Researcher: The target is oligoendopeptidase F from Bacteroidota, possibly a single domain of it: MKFEVCHHENNKWIESLAFFADEVKYFQTLLEEVKSKNTEEELVKEVGNLHERFRHINEVSENLLIGIKTQEKSFVDYAQNRRFLFDEQMELIHERQRSAFEMLEKDFNFTKHHLYQFLSKVL

The starting design is a 65-residue minibinder: MSDGDRENQRPLERIIRKVARRLADAIRNDRGDDDSRREISILYRILVALITALARERAYFAARE

Predicted complex (target, then binder):
Amino acid sequence: MKFEVCHHENNKWIESLAFFADEVKYFQTLLEEVKSKNTEEELVKEVGNLHERFRHINEVSENLLIGIKTQEKSFVDYAQNRRFLFDEQMELIHERQRSAFEMLEKDFNFTKHHLYQFLSKVL
Amino acid sequence: MSDGDRENQRPLERIIRKVARRLADAIRNDRGDDDSRREISILYRILVALITALARERAYFAARE
Repeated sequence: MKFEVCHHENNKWIESLAFFADEVKYFQTLLEEVKSKNTEEELVKEVGNLHERFRHINEVSENLLIGIKTQEKSFVDYAQNRRFLFDEQMELIHERQRSAFEMLEKDFNFTKHHLYQFLSKVL
Repeated sequence: MSDGDRENQRPLERIIRKVARRLADAIRNDRGDDDSRREISILYRILVALITALARERAYFAARE
């Protein structure tokens, strides 16, 4: 895998993670408004479940973002030392990050779908 | 919704239409009491949050293409 492909993917992941974080903020606001409208125990429990799942998504997103930025910093360090080759260790780290991002993206989309089903039912 | 298997008939847009209708109904049935006004306020805030989320989603997916 070429350095430039990794860098491009990293930039796209950073943009996606920022988007996920922004959407989670709006989803948490929606959940609070729905909860304030209704005191039914089953509804309040579902709001809590979705609230926690989105909180977890944000936590994973923040950790992944830190890892991606750390790798980007090492890319700069390697380039400045005139070692332009993307070594096997850097590739393995990036592949782990890709897998983690893909899992996070799937989890975000499943949770969002769950939220929309919930909202369709209660609103 | 099957007849409009187009992207613009996404679940979020459907929810927005439903909330907008409920808000209109709440305004029409407003008794002027605290309960009526609280319901209107909540539905309005929900609607604003949903519209904002839709706008963000559209901008995000447009930028990726």

How does it sit?

Modeller: Every structure and outcome here is computed, not measured. The binder's first helix lies against the target's Tyr116, Leu119 and Leu123. Its second runs along a target helix from Lys37 past Leu30 and Tyr26 to Ser16.

Researcher: What does Arg22Phe do in the binder's first helix?

Modeller: It is predicted to bind far worse. Arginine packs against the target's Leu123 and hydrogen-bonds to its backbone, despite the like charge of nearby Lys37. With phenylalanine no reliable pose emerges, perhaps because the ring cannot donate that bond. The start remains the running best.

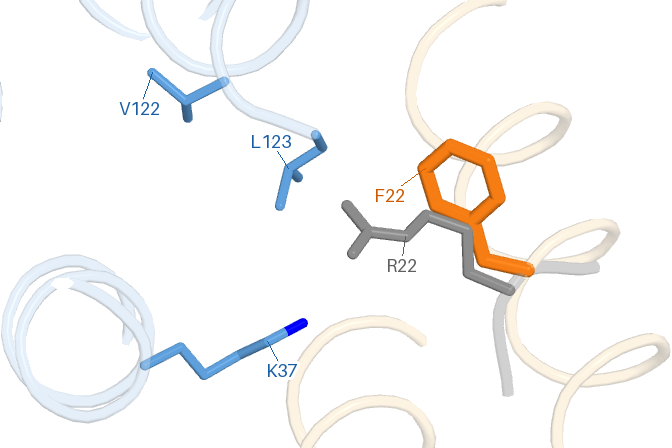
Arg22Phe near target Lys37, Val122 and Leu123, with the old side chain gray, the new one orange and target residues blue. These views use one predicted model apiece and draw its polar contacts as dashes; the text goes by what most predictions agree on, which may be fewer bonds.

Researcher: And Ala53Ile, in the second helix?

Modeller: The modelled interaction gets much stronger. Alanine only grazes the target's Glu23, whereas isoleucine rests against Tyr26 and Phe27, probably filling hydrophobic space beside their rings. The edit is carried forward.

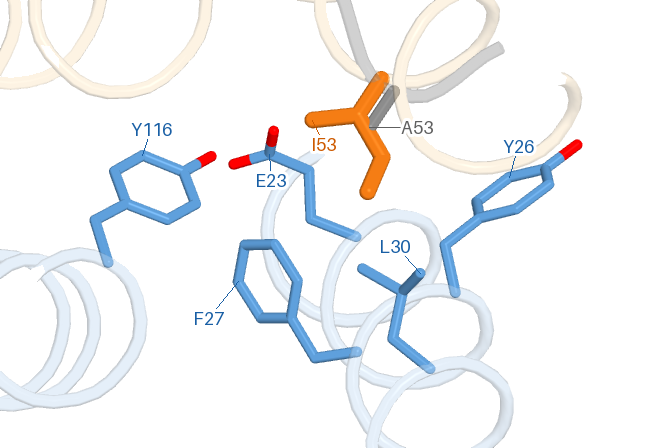
Ala53Ile among target Glu23, Tyr26 and Phe27.

Researcher: How does Ile15Gln fare in the first helix?

Modeller: It is predicted to destabilize the complex, so isoleucine stays. Packing against the target's Tyr116, Leu119 and Ser120 gives way to a hydrogen bond with the Leu119 backbone, apparently a poor exchange for nonpolar contact.

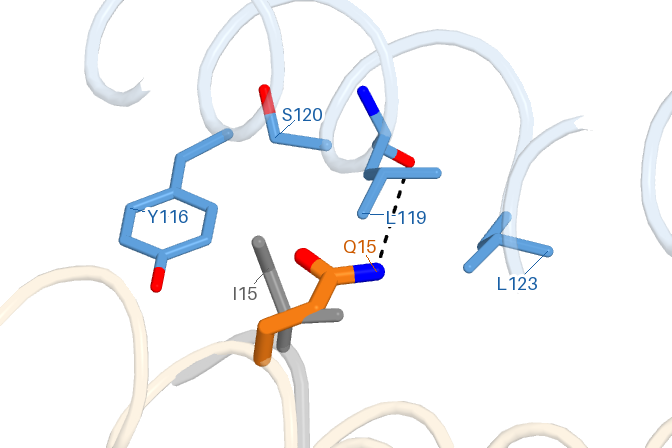
Ile15Gln beside target Tyr116, Leu119 and Ser120.

Researcher: What about Ser2His/Leu43Tyr, in the opening loop and second helix?

Modeller: The pair is predicted to be neutral and is not kept. Histidine loses serine's hydrogen bond to the target's Asn109. Tyrosine packs against and hydrogen-bonds to the target's Lys37, which leucine hardly reaches. The binder's Arg64 also approaches the target's like-charged Lys12.

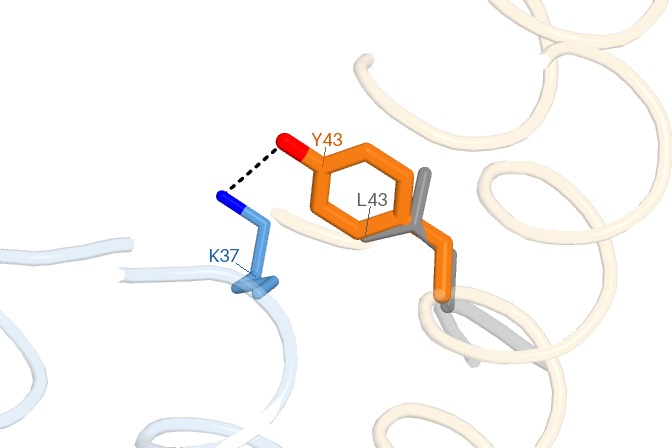
Leu43Tyr beside target Lys37.

Researcher: And Asn8Asp/Glu57Asp, one in each helix?

Modeller: Predicted binding is about the same, and neither is adopted. Position 8 loses its hydrogen bond to the target's Asn109 backbone and its packing on Lys112, His113 and Tyr116. The shorter Asp57 keeps the salt bridge to the target's Lys112 but gives up packing on Phe19 and Glu23 and a hydrogen bond to Tyr116. The contacts don't explain why this costs so little.

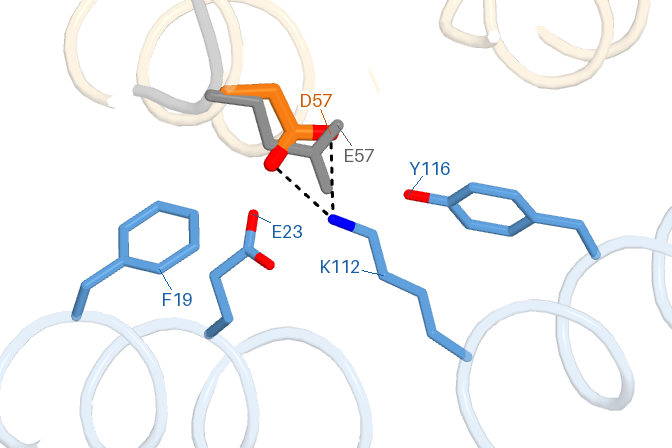
Glu57Asp with target Phe19, Glu23, Lys112 and Tyr116.

Researcher: What does Leu43Tyr do alone?

Modeller: It too is predicted to be neutral. Tyrosine again adds packing and a hydrogen bond at the target's Lys37, but a flexible lysine may be served equally well by water. Leucine stays.

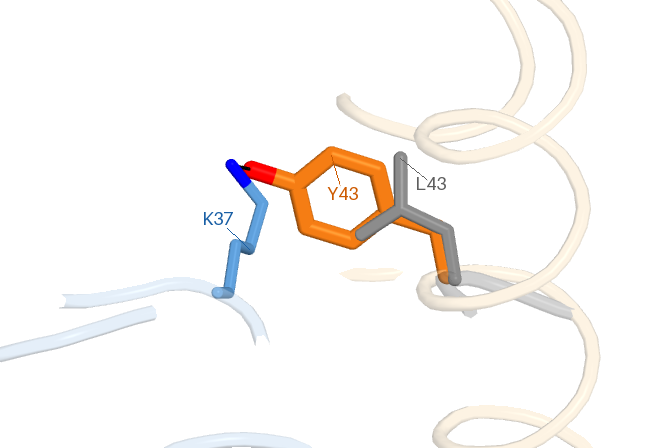
Leu43Tyr next to target Lys37.

Researcher: How about Asp5Asn/Leu50Asp, one in each helix?

Modeller: This trial is predicted to be strongly deleterious and is dropped. In the running best, Asp5 hydrogen-bonds to the target's Asn109, and Leu50 lies against the target's Leu30. The variant cannot be placed with confidence. Burying a carboxylate against leucine is a plausible cause, though neither edit is isolated.

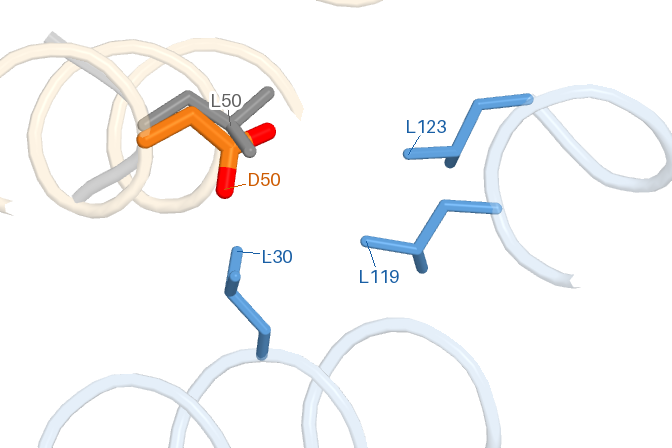
Leu50Asp laid onto the earlier design's pose, with target Leu30, Leu119 and Leu123.

Researcher: And Asn8Asp/Ala49Leu, again spanning both helices?

Modeller: It is predicted to bind better and becomes the running best. Asp8 trades asparagine's contacts for a salt bridge with the target's Lys112. Leu49 keeps alanine's contact with the target's Leu30 and extends to Thr29. Charge pairing, broader packing or both could be responsible.

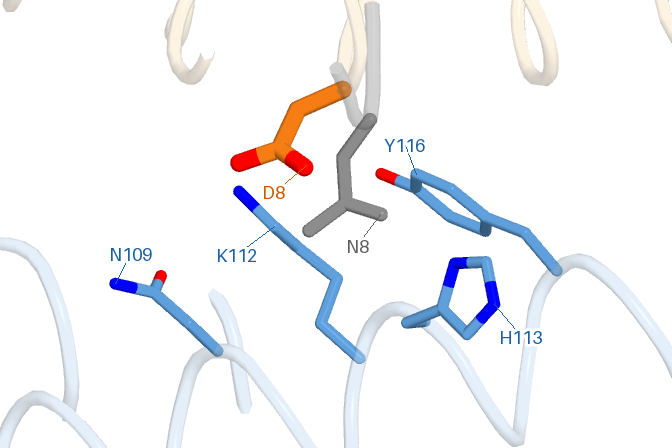
Asn8Asp near target Asn109, Lys112, His113 and Tyr116.

Researcher: What happens with Ile42Asn in the second helix?

Modeller: The modelled interaction holds level, so isoleucine remains. Asparagine still lies against the target's Lys37 and adds hydrogen bonds to Glu33 and Ser36. The binder's Arg38 loses its bond to that serine's backbone, which may offset the gain.

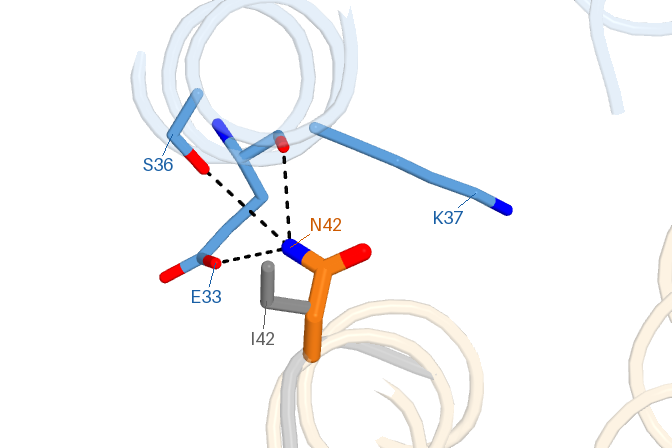
Ile42Asn with target Glu33, Ser36 and Lys37.

Researcher: And Arg56Gly, further along that helix?

Modeller: It is predicted to be neutral and is not taken up. Arginine packs against the target's Asp22 and Tyr26 and forms a salt bridge with the aspartate, while glycine merely brushes Phe19. Those arginine contacts seem to contribute little overall.

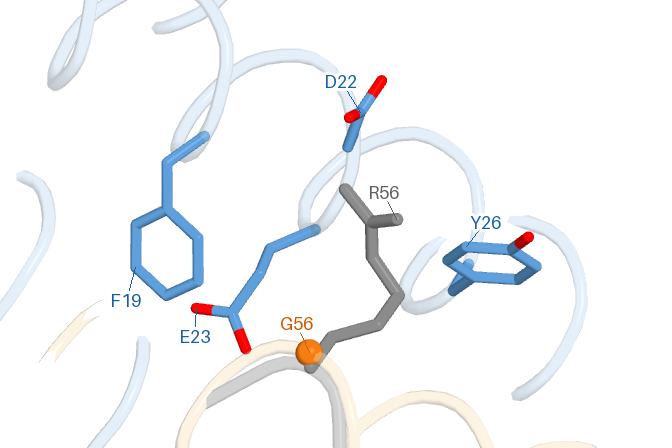
Arg56Gly near target Phe19, Asp22 and Tyr26.

Researcher: What about Ile46Asn/Tyr60Leu, both in the second helix?

Modeller: The pair is predicted to destabilize the complex greatly and is discarded. Ile46 sits against the target's Leu30, Glu33 and Leu123, while Tyr60 covers the target's Phe19 and Ser16, hydrogen-bonding to the serine. The variant has no dependable pose, and losing either set of contacts could contribute.

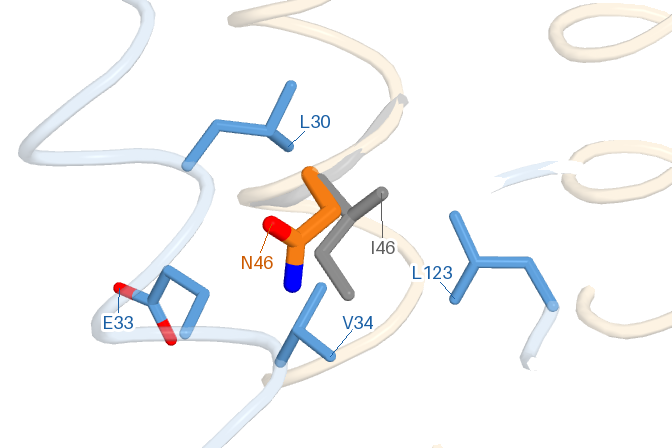
Ile46Asn laid onto the earlier design's pose, with target Leu30, Glu33, Val34 and Leu123.

Researcher: How does Val19Glu/Leu50Trp fare, with an edit in each helix?

Modeller: It is predicted to bind far worse, leaving the running best unchanged. Valine touches the target's Leu123 and leucine its Leu30, but the variant finds no convincing placement. A charge in nonpolar surroundings, an oversized ring or both may be to blame.

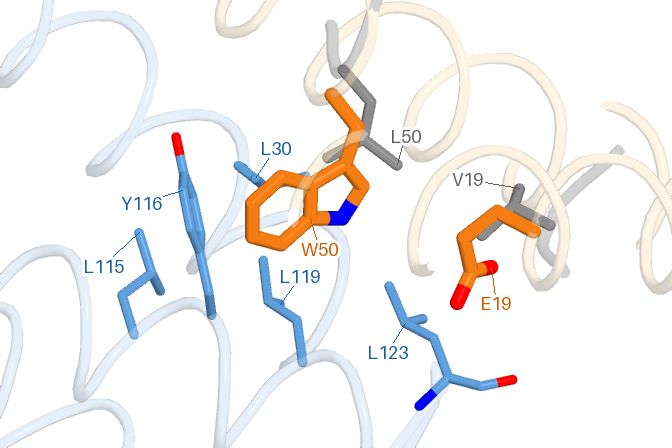
Val19Glu/Leu50Trp laid onto the earlier design's pose, with target Leu30, Leu119 and Leu123.

Researcher: And Pro11Met, in the first helix?

Modeller: It is predicted to stabilize the complex and is carried forward. Methionine keeps proline's contact with the target's Tyr116 and reaches Gln117. The binder's Asp8 now packs against the target's His113 and Tyr116, hydrogen-bonding to the histidine. Replacing proline also restores a backbone amide hydrogen, which may steady the helix.

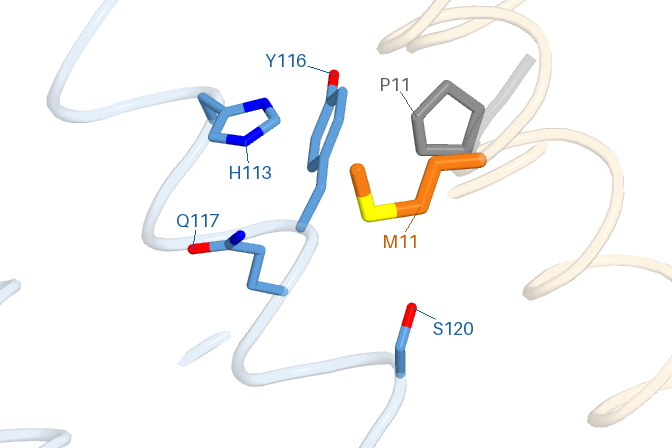
Pro11Met beside target His113, Tyr116 and Gln117.

Researcher: What does Arg22Lys/Arg56Gly do?

Modeller: The pair is predicted to be neutral, and both arginines stay. Lysine preserves the hydrogen bond to the target's Leu123 backbone and packs against that residue, suggesting that a flexible donor suits this spot where phenylalanine does not. Glycine again gives up the target's Asp22 and Tyr26.

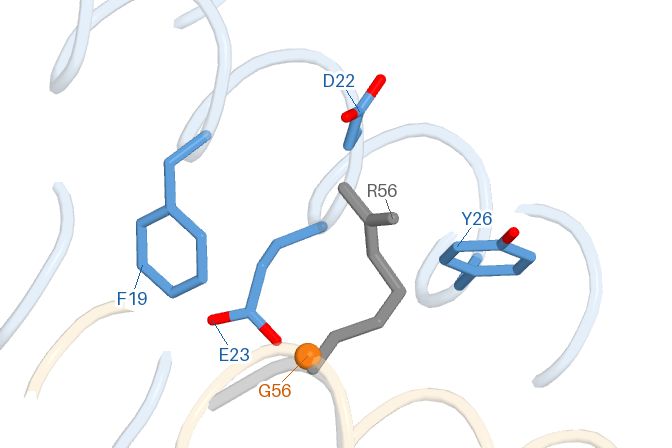
Arg56Gly with target Phe19, Asp22 and Tyr26.

Researcher: How about Leu49Met in the second helix?

Modeller: Predicted binding hardly changes, so leucine is retained. Both side chains cover the target's Thr29 and Leu30, and methionine's extra reach to Glu33 apparently adds little.

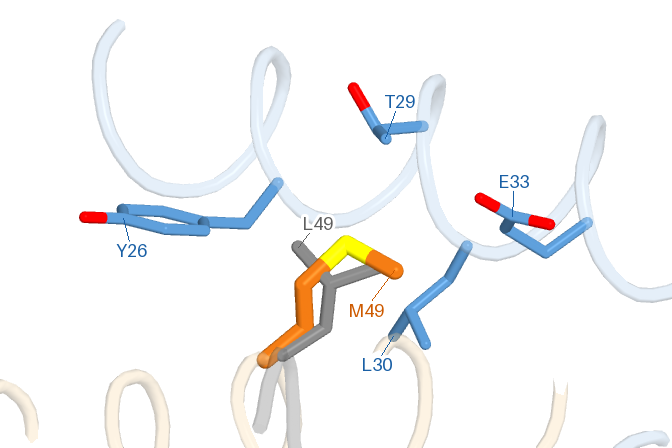
Leu49Met beside target Thr29, Leu30 and Glu33.

Researcher: And Tyr60Trp, toward that helix's end?

Modeller: The modelled interaction is about as strong, and tyrosine stays. Tryptophan spreads across the target's Glu15 as well as Ser16 and Phe19, but lacks the hydrogen bond to Ser16. The binder's Arg64 also loses its bond to that serine, and its Glu57 leaves the target's Phe19, so gains and losses may cancel.

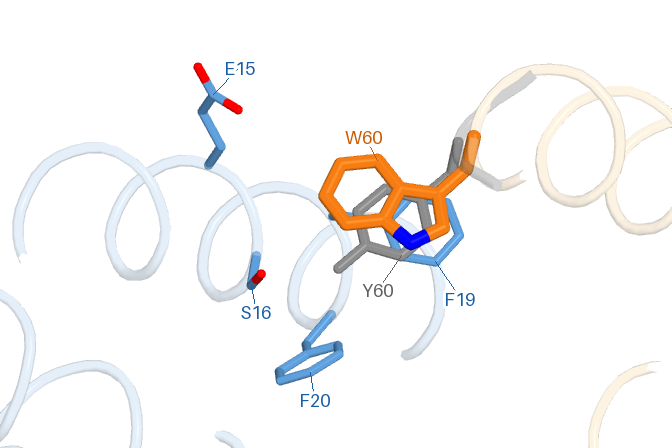
Tyr60Trp near target Glu15, Ser16 and Phe19.

Researcher: What happens with Ile46Asn/Ile53Asn in the same helix?

Modeller: The modelled interaction gets weaker, and both isoleucines remain. Asn46 only skims the target's Leu30, Glu33 and Leu123. Asn53 swaps packing against the target's Tyr26 and Phe27 for a hydrogen bond to Tyr116. Lost hydrophobic contact is the likely cost, though each edit's share is unknown.

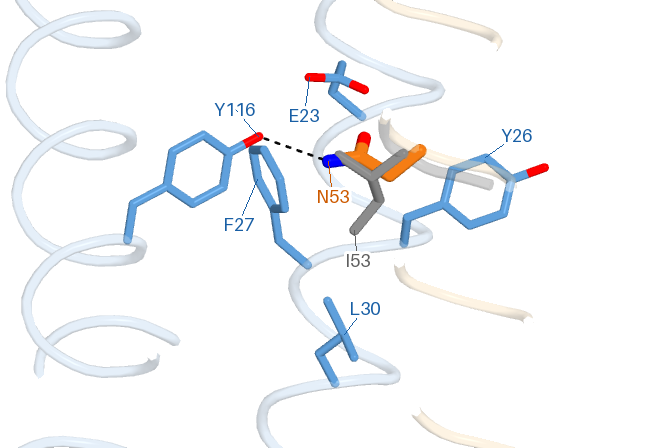
Ile53Asn among target Tyr26, Phe27 and Tyr116.

Researcher: And Arg56Gly alone, on the current running best?

Modeller: It is again predicted to be neutral and is not kept. Glycine scarcely meets the target's Phe19, and the contacts with Asp22 and Tyr26 once more appear dispensable.

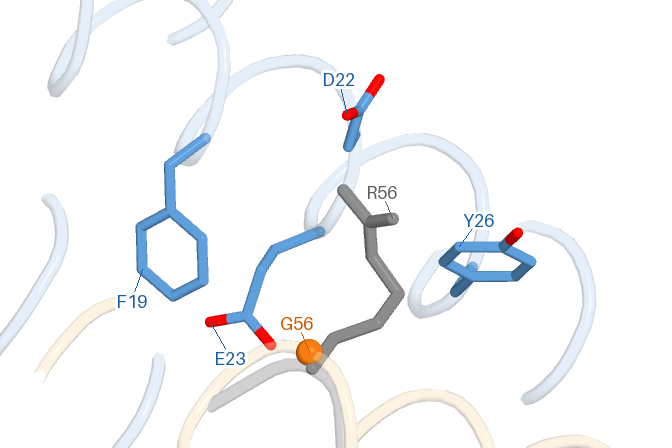
Arg56Gly beside target Phe19, Asp22 and Tyr26.

Researcher: Where does that leave the design?

Modeller: The overall best carries Asn8Asp/Pro11Met/Ala49Leu/Ala53Ile. It has a confidently modelled interface and is predicted to bind far better than the start. Its sequence is: MSDGDREDQRMLERIIRKVARRLADAIRNDRGDDDSRREISILYRILVLLITILARERAYFAARE

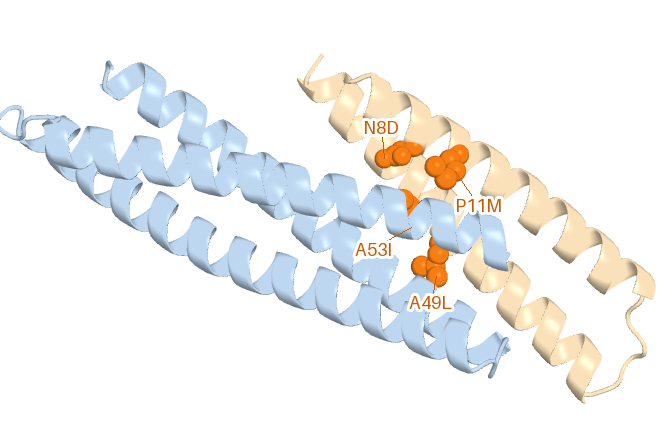
The whole final complex, with the target pale blue, the binder pale orange and side chains that differ from the start as orange spheres.

Researcher: What does this target want from a binder?

Modeller: The predictions favor hydrophobic coverage of the target's Tyr26, Phe27, Leu30, Tyr116, Leu119 and Leu123. On the binder, the clearest evidence supports isoleucine at 53 and 15, methionine over proline at 11, and a long hydrogen-bond donor such as arginine or lysine at 22. Paired edits suggest, less firmly, aliphatic side chains at 19, 46 and 50, and Asp8 together with leucine at 49, where methionine also serves.

The predictions are more permissive at binder positions 42, 43, 56 and 57, where polar contacts come and go with little effect, and they accept tyrosine or tryptophan at 60. They disfavor phenylalanine at 22, glutamine at 15, and combinations that put charged, polar or very bulky side chains into the hydrophobic center.